The target is the addiction module toxin RelE from Mucilaginibacter.

Target sequence: MIYNFSISPKAIKEIQESGDWYEEKQIGLGYRFETQVAAKIESVRSNPFHYPLKGKYREANLPDFPFLILYEIDEVYKAITIASVFHTSRHPNKK

Starting antibody Fv, numbered sequentially along each chain: VH: EVKLHQSGAELVNPGASVKISCKAPGYARLFPRTEWVKQRPGHGLEWIGEIISFLGYTNYNEKFKDKATFTADTSSNTAYMQLSSLTSDDSAVYYCAKDKPRYWGQGTTVTVSS VL: DIELTQSPSSMYASLGERVTITCKASQDIDDELNWFQQKPGKSPKTLIYHADKLMDGVPSRFSGSGSGQDYSLIISSLEFEDMGIYYCLQLDEFPFTFGGGTKLELK

A model of the two together, with the target as the first chain:
Amino acid sequence: MIYNFSISPKAIKEIQESGDWYEEKQIGLGYRFETQVAAKIESVRSNPFHYPLKGKYREANLPDFPFLILYEIDEVYKAITIASVFHTSRHPNKK
Amino acid sequence: EVKLHQSGAELVNPGASVKISCKAPGYARLFPRTEWVKQRPGHGLEWIGEIISFLGYTNYNEKFKDKATFTADTSSNTAYMQLSSLTSDDSAVYYCAKDKPRYWGQGTTVTVSS
Amino acid sequence: DIELTQSPSSMYASLGERVTITCKASQDIDDELNWFQQKPGKSPKTLIYHADKLMDGVPSRFSGSGSGQDYSLIISSLEFEDMGIYYCLQLDEFPFTFGGGTKLELK
Repeated sequence: MIYNFSISPKAIKEIQESGDWYEEKQIGLGYRFETQVAAKIESVRSNPFHYPLKGKYREANLPDFPFLILYEIDEVYKAITIASVFHTSRHPNKK
Repeated sequence: EVKLHQSGAELVNPGASVKISCKAPGYARLFPRTEWVKQRPGHGLEWIGEIISFLGYTNYNEKFKDKATFTADTSSNTAYMQLSSLTSDDSAVYYCAKDKPRYWGQGTTVTVSS
Repeated sequence: DIELTQSPSSMYASLGERVTITCKASQDIDDELNWFQQKPGKSPKTLIYHADKLMDGVPSRFSGSGSGQDYSLIISSLEFEDMGIYYCLQLDEFPFTFGGGTKLELK
């Protein structure tokens, strides 16, 4: 079963800013970052319980970028909410 | 060299709807964000809202949430804004824009006949 | 909503003159401010992003400065093609908001 998803305004801003930052460092790098975000969201939608629960949120890491996707599961509506996409070393205790 | 191309000018009756397109060929991001802006003579510029269709995300300025509806076709790299229940206050130039915005469309003039 | 107050609302300046246009935000916007130029009958053209970063292809006579609530657009030596209306835009908080504009006319 594939869960529906929504993305918080905070997470949208984080994805866009990080993509912009990577694209400024190297043409095409923002696109590659976004590709991994999209692939990880699909992985979460297909198997939402796979990734570890850490406090309020579950954490899914990107394979080639030092970022975490924080999300919640709504089992009633079979949906996930992407709460944050943030750099692992920026503020580790502010998930 | 991102070029935003908007659909042409519209002359419409009150109460009608209009759908404005914005094409962005060559925009090389997976999550393209499109913003929409209204400009009336003497009233400055107003941000209507934004869409990232690939992420299922729309965000409307509360002032426009019952007026504007955003859609997009990611396969053709085209965003759309539909304006409904048109009145003379909706007569304006409408712009699409991208990247905070760094890129602006040429504008689409909508004229609602009195 | 964050209010942006531009000063002056209009001005006349001579070729070669240094022009300064200001934009004051109602709260700290953390350098999330862009500057646009709009010529009559044309779409806006972004000049400056993130308060002080020059867009590619924009002449070096344009610069931006400021922080917190107070920002400036500077034209070091005015040229004929610089006539038009200049706007600031804040991108710190939804809804994004524009300044009222500054009309720049040549003497």

All structures and binding effects described here are computed predictions, and none has been measured.

## Variant 1: VH Y57E

VH Tyr57, in CDR-H2, rests against target Ile12. Does Y57E improve binding over the starting design?

No, predicted binding declines sharply. Glu57 cannot be placed reliably, so a need for the aromatic ring is only an inference. The starting design remains the template, the best design so far.

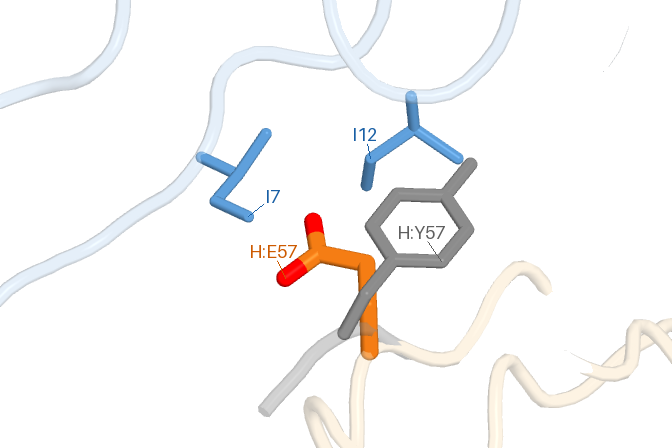
VH Y57E beside target Ile7 and Ile12, with the old side chain gray, the new one orange and target residues blue. Here and below, any dashes link polar atoms that lie close in one sampled model; the text goes by what most predictions agree on, which may be fewer bonds.

## Variant 2: VH L30P

VH Leu30, in CDR-H1, touches target Tyr31, Glu34 and Thr35, with a backbone hydrogen bond to Glu34. Does L30P strengthen or weaken the complex?

It greatly strengthens the modelled complex, and this variant becomes the template. Pro30 holds no lasting contact, but the binder shifts: VH Phe31, Arg33 and Phe54 gain packing against target Gln16, Ile12 and Glu34, respectively. VH Arg29 loses some packing, and VH Phe31 its backbone bond to target Gln16. Proline probably restricts the loop to a favorable shape.

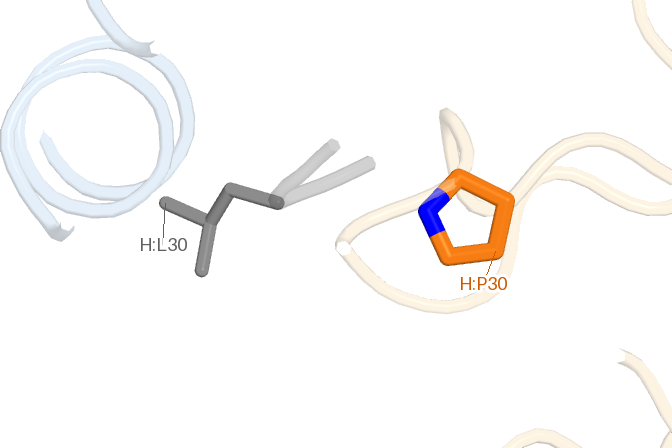
VH L30P, with the old binder laid onto the new pose and no target residue near enough to draw.

## Variant 3: VH F54R

VH Phe54, in CDR-H2, lies against target Glu34 and Ala38. What does F54R do to binding?

It leaves predicted binding about unchanged and is not kept. Arg54 touches target Tyr31 and Glu34, forming a salt bridge with the latter. The charge pairing may simply offset the lost aromatic packing.

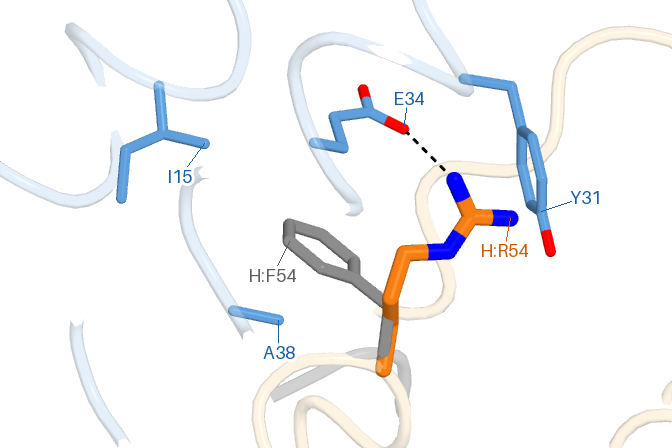
VH F54R with target Ile15, Tyr31, Glu34 and Ala38.

## Variant 4: VH K100F

VH Lys100, in CDR-H3, has no consistent partner on the target. What happens to binding if K100F is introduced?

Predicted binding increases, and the edit joins the template. Phe100 settles against target Ile12 and Lys13, while VL Leu91 gains a backbone hydrogen bond to that lysine. A ring plausibly suits this spot because it covers nonpolar surface without bringing positive charge near target Lys13.

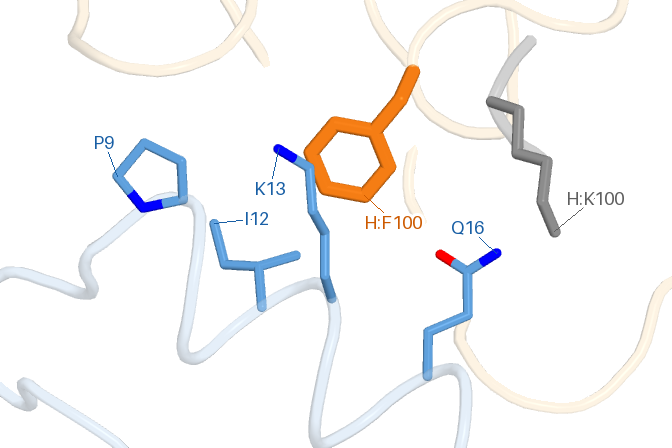
VH K100F with target Pro9, Ile12, Lys13 and Gln16.

## Variant 5: VL L91D

VL Leu91, in CDR-L3, makes that backbone bond to target Lys13. Is L91D enhancing, neutral or detrimental for affinity?

It is predicted to be detrimental, so the template stands. Asp91 keeps the bond and adds a salt bridge to target Lys13, but VH Phe100 loses its hold on target Ile12 and Lys13. The new charge pair seems to be worth less than the packing it displaces.

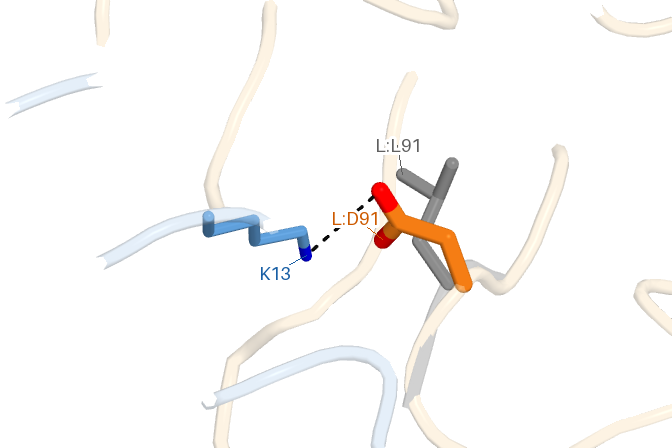
VL L91D with target Lys13.

## Variant 6: VL D92V

VL Asp92 only grazes target Pro9. Does D92V improve binding over the template?

No, computed binding is on a par, and the edit is dropped. Valine makes the same marginal contact, suggesting that this position contributes little.

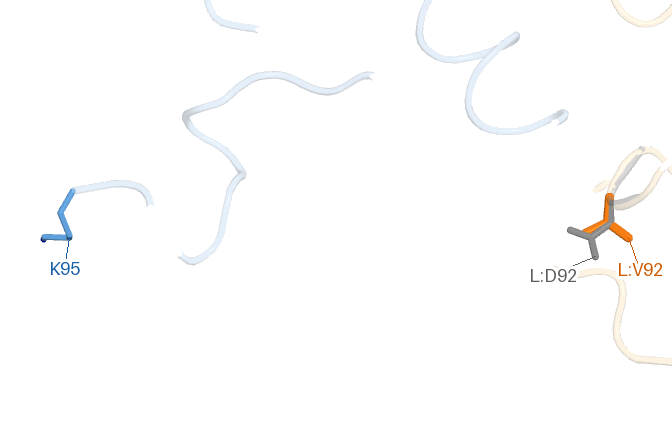
VL D92V with target Lys95.

## Variant 7: VH P32D and D99N, VL I29V and F94Y

VH Pro32 and VL Ile29 have no stable target contacts. VH Asp99 hydrogen-bonds to target Gln16, and VL Phe94 touches target Pro9 and Ile12. Do P32D, D99N, I29V and F94Y together strengthen or weaken the complex?

They strengthen it in the prediction, and all four enter the template. VH Asp32 and VL Val29 still lack partners, VH Asn99 just brushes target Gln16, and VL Tyr94 retains target Pro9. Elsewhere, VH Tyr27 gains packing with target Tyr31 and VH Pro30 with target Thr35, while VH Phe31 recovers its backbone bond to target Gln16. CDR-H1 may be better seated, but no single edit can take the credit.

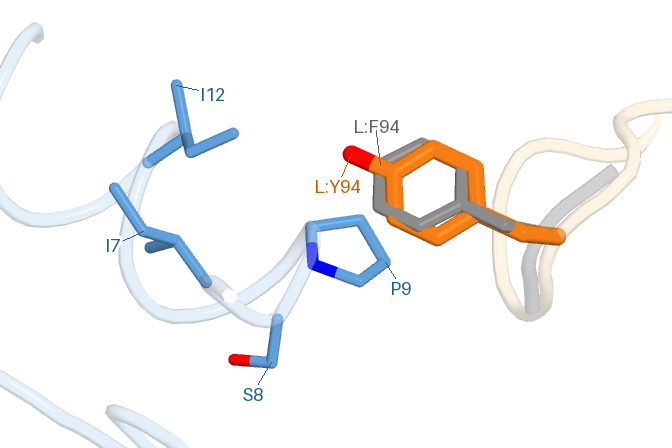
VL F94Y with target Ile7, Ser8, Pro9 and Ile12.

## Variant 8: VH Y57K

VH Tyr57 now lies along the target strand at Phe5 and Ser6. What does Y57K do to binding?

It impairs predicted binding, so tyrosine stays. Lys57 touches target Phe5 and hydrogen-bonds to its backbone, but no longer covers Ser6. A flexible chain is probably an incomplete substitute for a broad ring.

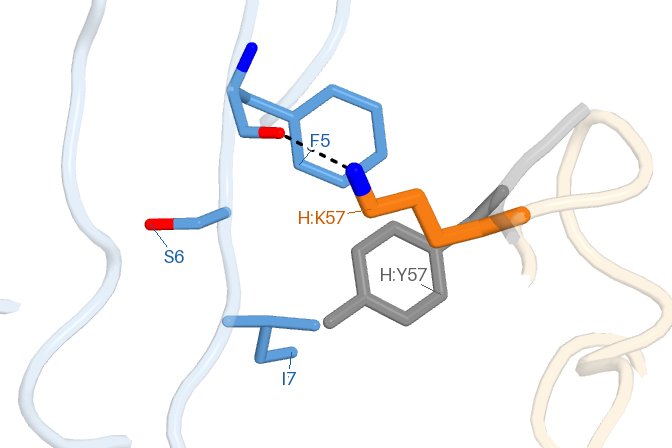
VH Y57K with target Phe5, Ser6 and Ile7.

## Variant 9: VH P30H

VH Pro30 now sits against the target helix at Tyr31, Glu34 and Thr35. What happens to binding with P30H?

Predicted binding decreases steeply, and the template is unchanged. His30 keeps those neighbors and adds a hydrogen bond to target Thr35, yet VH Tyr27 lets go of target Glu23 and Tyr31. This fits the idea that proline organizes the surrounding loop.

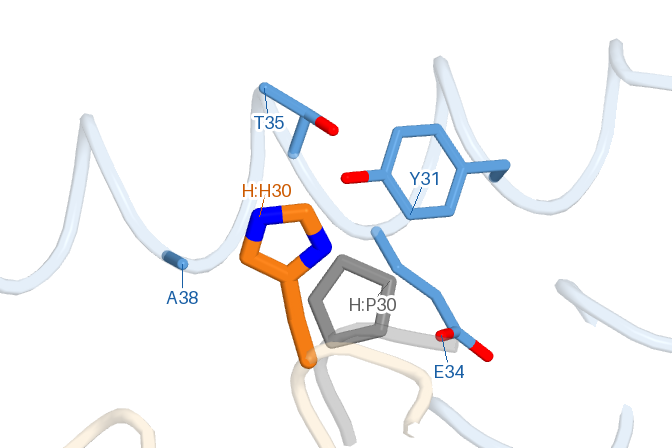
VH P30H with target Tyr31, Glu34, Thr35 and Ala38.

## Variant 10: VH Y57V

The template's VH Tyr57 covers target Phe5 and Ser6. Is Y57V enhancing, neutral or detrimental?

It is strongly detrimental to computed affinity and is discarded. Val57 reaches only target Phe5, and more distant hydrogen bonds to target Glu23 and Lys13 disappear. Hydrophobic character alone appears insufficient without tyrosine's size and shape.

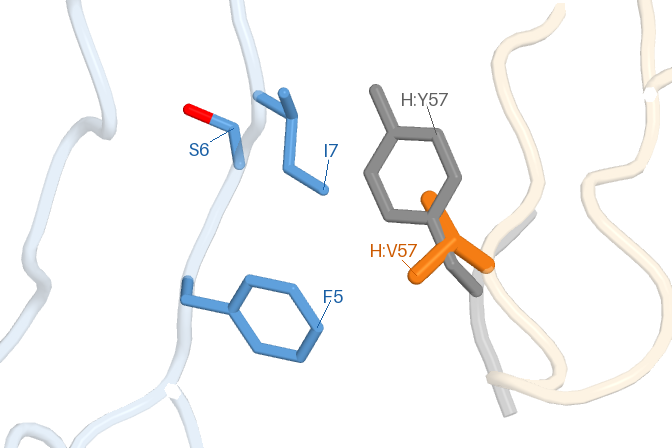
VH Y57V with target Phe5, Ser6 and Ile7.

## Variant 11: VH Y27W, R33I and N99H, VL L91I

VH Tyr27 hydrogen-bonds to target Glu23 and touches target Tyr31. VH Arg33 meets target Ile12, VH Asn99 skims target Gln16, and VL Leu91 has its backbone bond to target Lys13. Does combining Y27W, R33I, N99H and L91I improve binding?

No, predicted binding is about level with the template, which is retained. VH Trp27 loses tyrosine's contacts, VH Ile33 and His99 match their predecessors, and VL Ile91 adds packing against target Lys13. Gains and losses may cancel, though their effects cannot be separated.

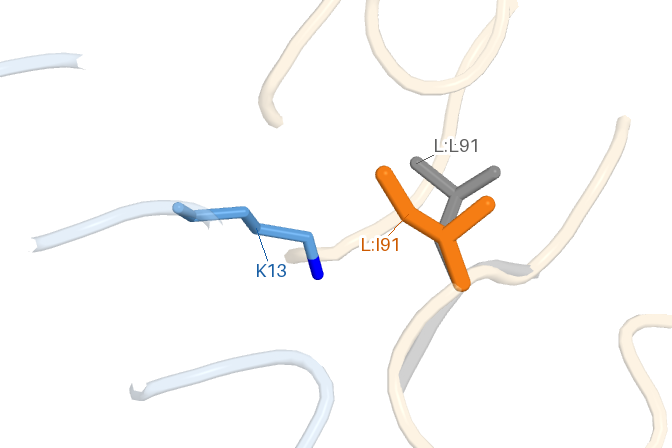
VL L91I with target Lys13.

## Variant 12: VH L55M and Y57Q, VL L91F and Y94F

VH Leu55 touches target Phe5 and Ala38, and VH Tyr57 target Phe5 and Ser6. VL Leu91 bonds to target Lys13, and VL Tyr94 rests on target Pro9. Do L55M, Y57Q, L91F and Y94F strengthen or weaken the complex?

They greatly weaken the modelled complex, and none is kept. VH Met55 trades target Ala38 for Glu42, VH Gln57 scarcely reaches the strand, and both VL replacements preserve their contacts. Losing VH Tyr57 is a plausible cause, given the single edits there, but this variant does not isolate it.

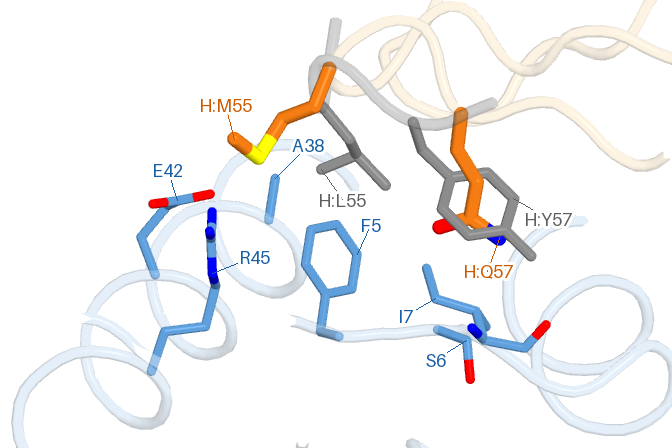
VH L55M and Y57Q with target Phe5, Ser6, Ile7, Ala38, Glu42 and Arg45.

## Variant 13: VH F31S

VH Phe31 nestles among target Ile15, Glu34, Val37, Ala38 and Ile41, with backbone hydrogen bonds to Gln16 and Glu34. What does F31S do to binding?

It severely impairs predicted binding, so phenylalanine stays. Ser31 preserves the backbone bonds and adds a hydrogen bond to target Glu34, but loses the nonpolar contacts. Filling this hydrophobic patch between the helices probably matters more than extra polar bonding.

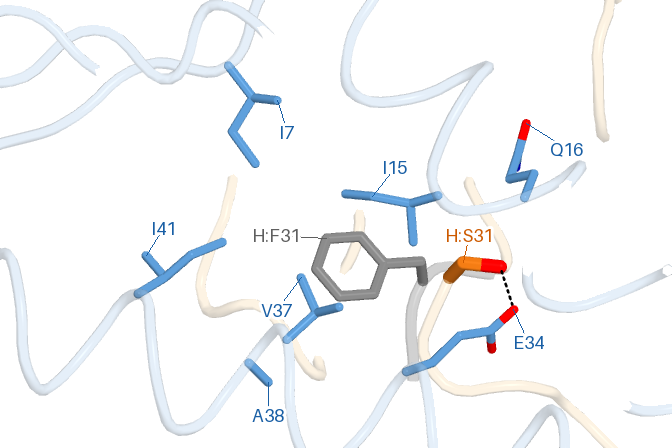
VH F31S with target Ile7, Ile15, Gln16, Glu34, Val37, Ala38 and Ile41.

## Variant 14: VL Y94N

VL Tyr94 leans on target Pro9. What happens to binding after Y94N?

Predicted binding stays roughly put, and so does the template. Asn94 makes only glancing contact with target Pro9, suggesting that a ring is dispensable here.

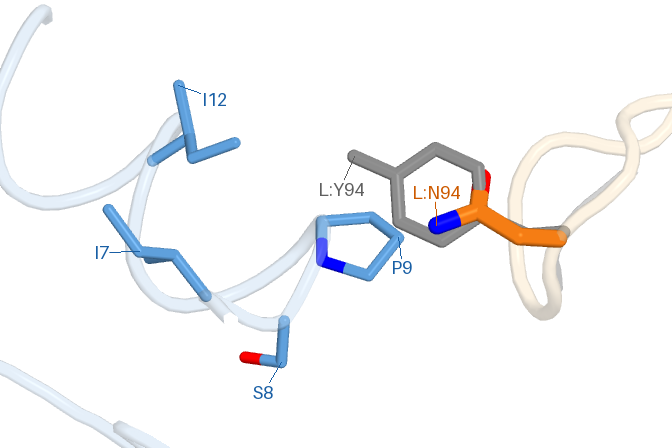
VL Y94N with target Ile7, Ser8, Pro9 and Ile12.

## Variant 15: VH P30K

VH Pro30 contacts target Tyr31, Glu34 and Thr35. Is P30K enhancing, neutral or detrimental?

It is predicted to be highly detrimental and is not adopted. Lys30 touches the same residues and adds a backbone bond to target Glu34. As with histidine, however, VH Tyr27 disengages and VH Arg29 loses packing against target Asp20, again pointing to loop shape as the likely reason.

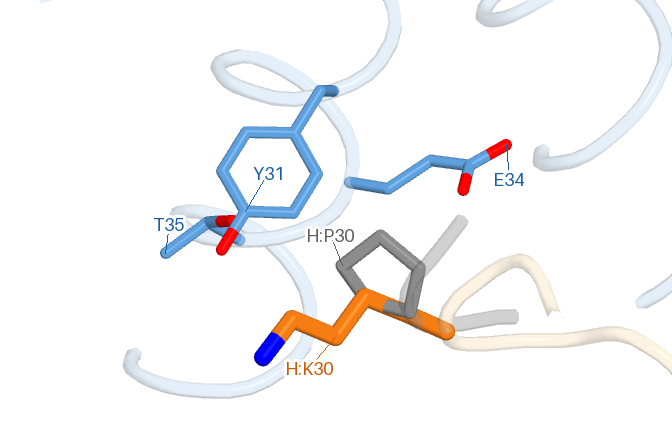
VH P30K with target Tyr31, Glu34 and Thr35.

## What the predictions favor

The best design is variant 7, predicted to bind far better than the start. It carries VH L30P, P32D, D99N and K100F, plus VL I29V and F94Y.

Final sequence: VH: EVKLHQSGAELVNPGASVKISCKAPGYARPFDRTEWVKQRPGHGLEWIGEIISFLGYTNYNEKFKDKATFTADTSSNTAYMQLSSLTSDDSAVYYCAKNFPRYWGQGTTVTVSS VL: DIELTQSPSSMYASLGERVTITCKASQDVDDELNWFQQKPGKSPKTLIYHADKLMDGVPSRFSGSGSGQDYSLIISSLEFEDMGIYYCLQLDEYPFTFGGGTKLELK

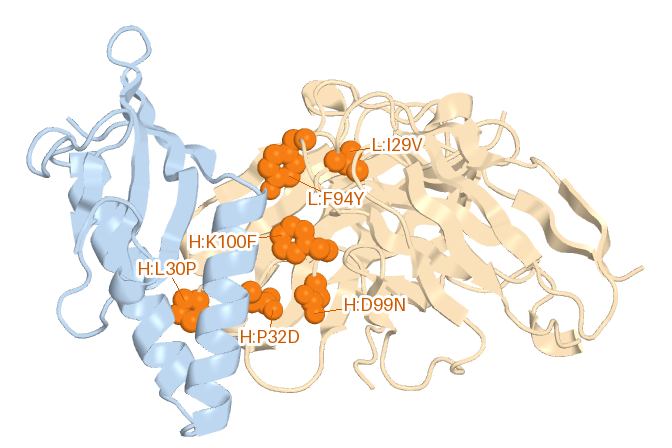
The final complex, with the target pale blue, the binder pale orange and side chains that differ from the start as orange spheres.

The predictions favor a constrained CDR-H1 and well-placed aromatic rings: proline at VH 30, phenylalanine at VH 31 between the target helices, tyrosine at VH 57 along the target strand, and phenylalanine at VH 100 against target Ile12 and Lys13. Salt bridges from VH Arg29 to target Asp20 and Glu34, and from VL Glu32 to target Lys13, accompany this packing, although no edit tests them.

VH 54, VL 92 and VL 94 tolerate the replacements tried. The changes to avoid, by these predictions, are replacing VH Pro30, removing the rings at VH 31 or 57, and putting aspartate at VL 91, even when the edit offers a new hydrogen bond or salt bridge.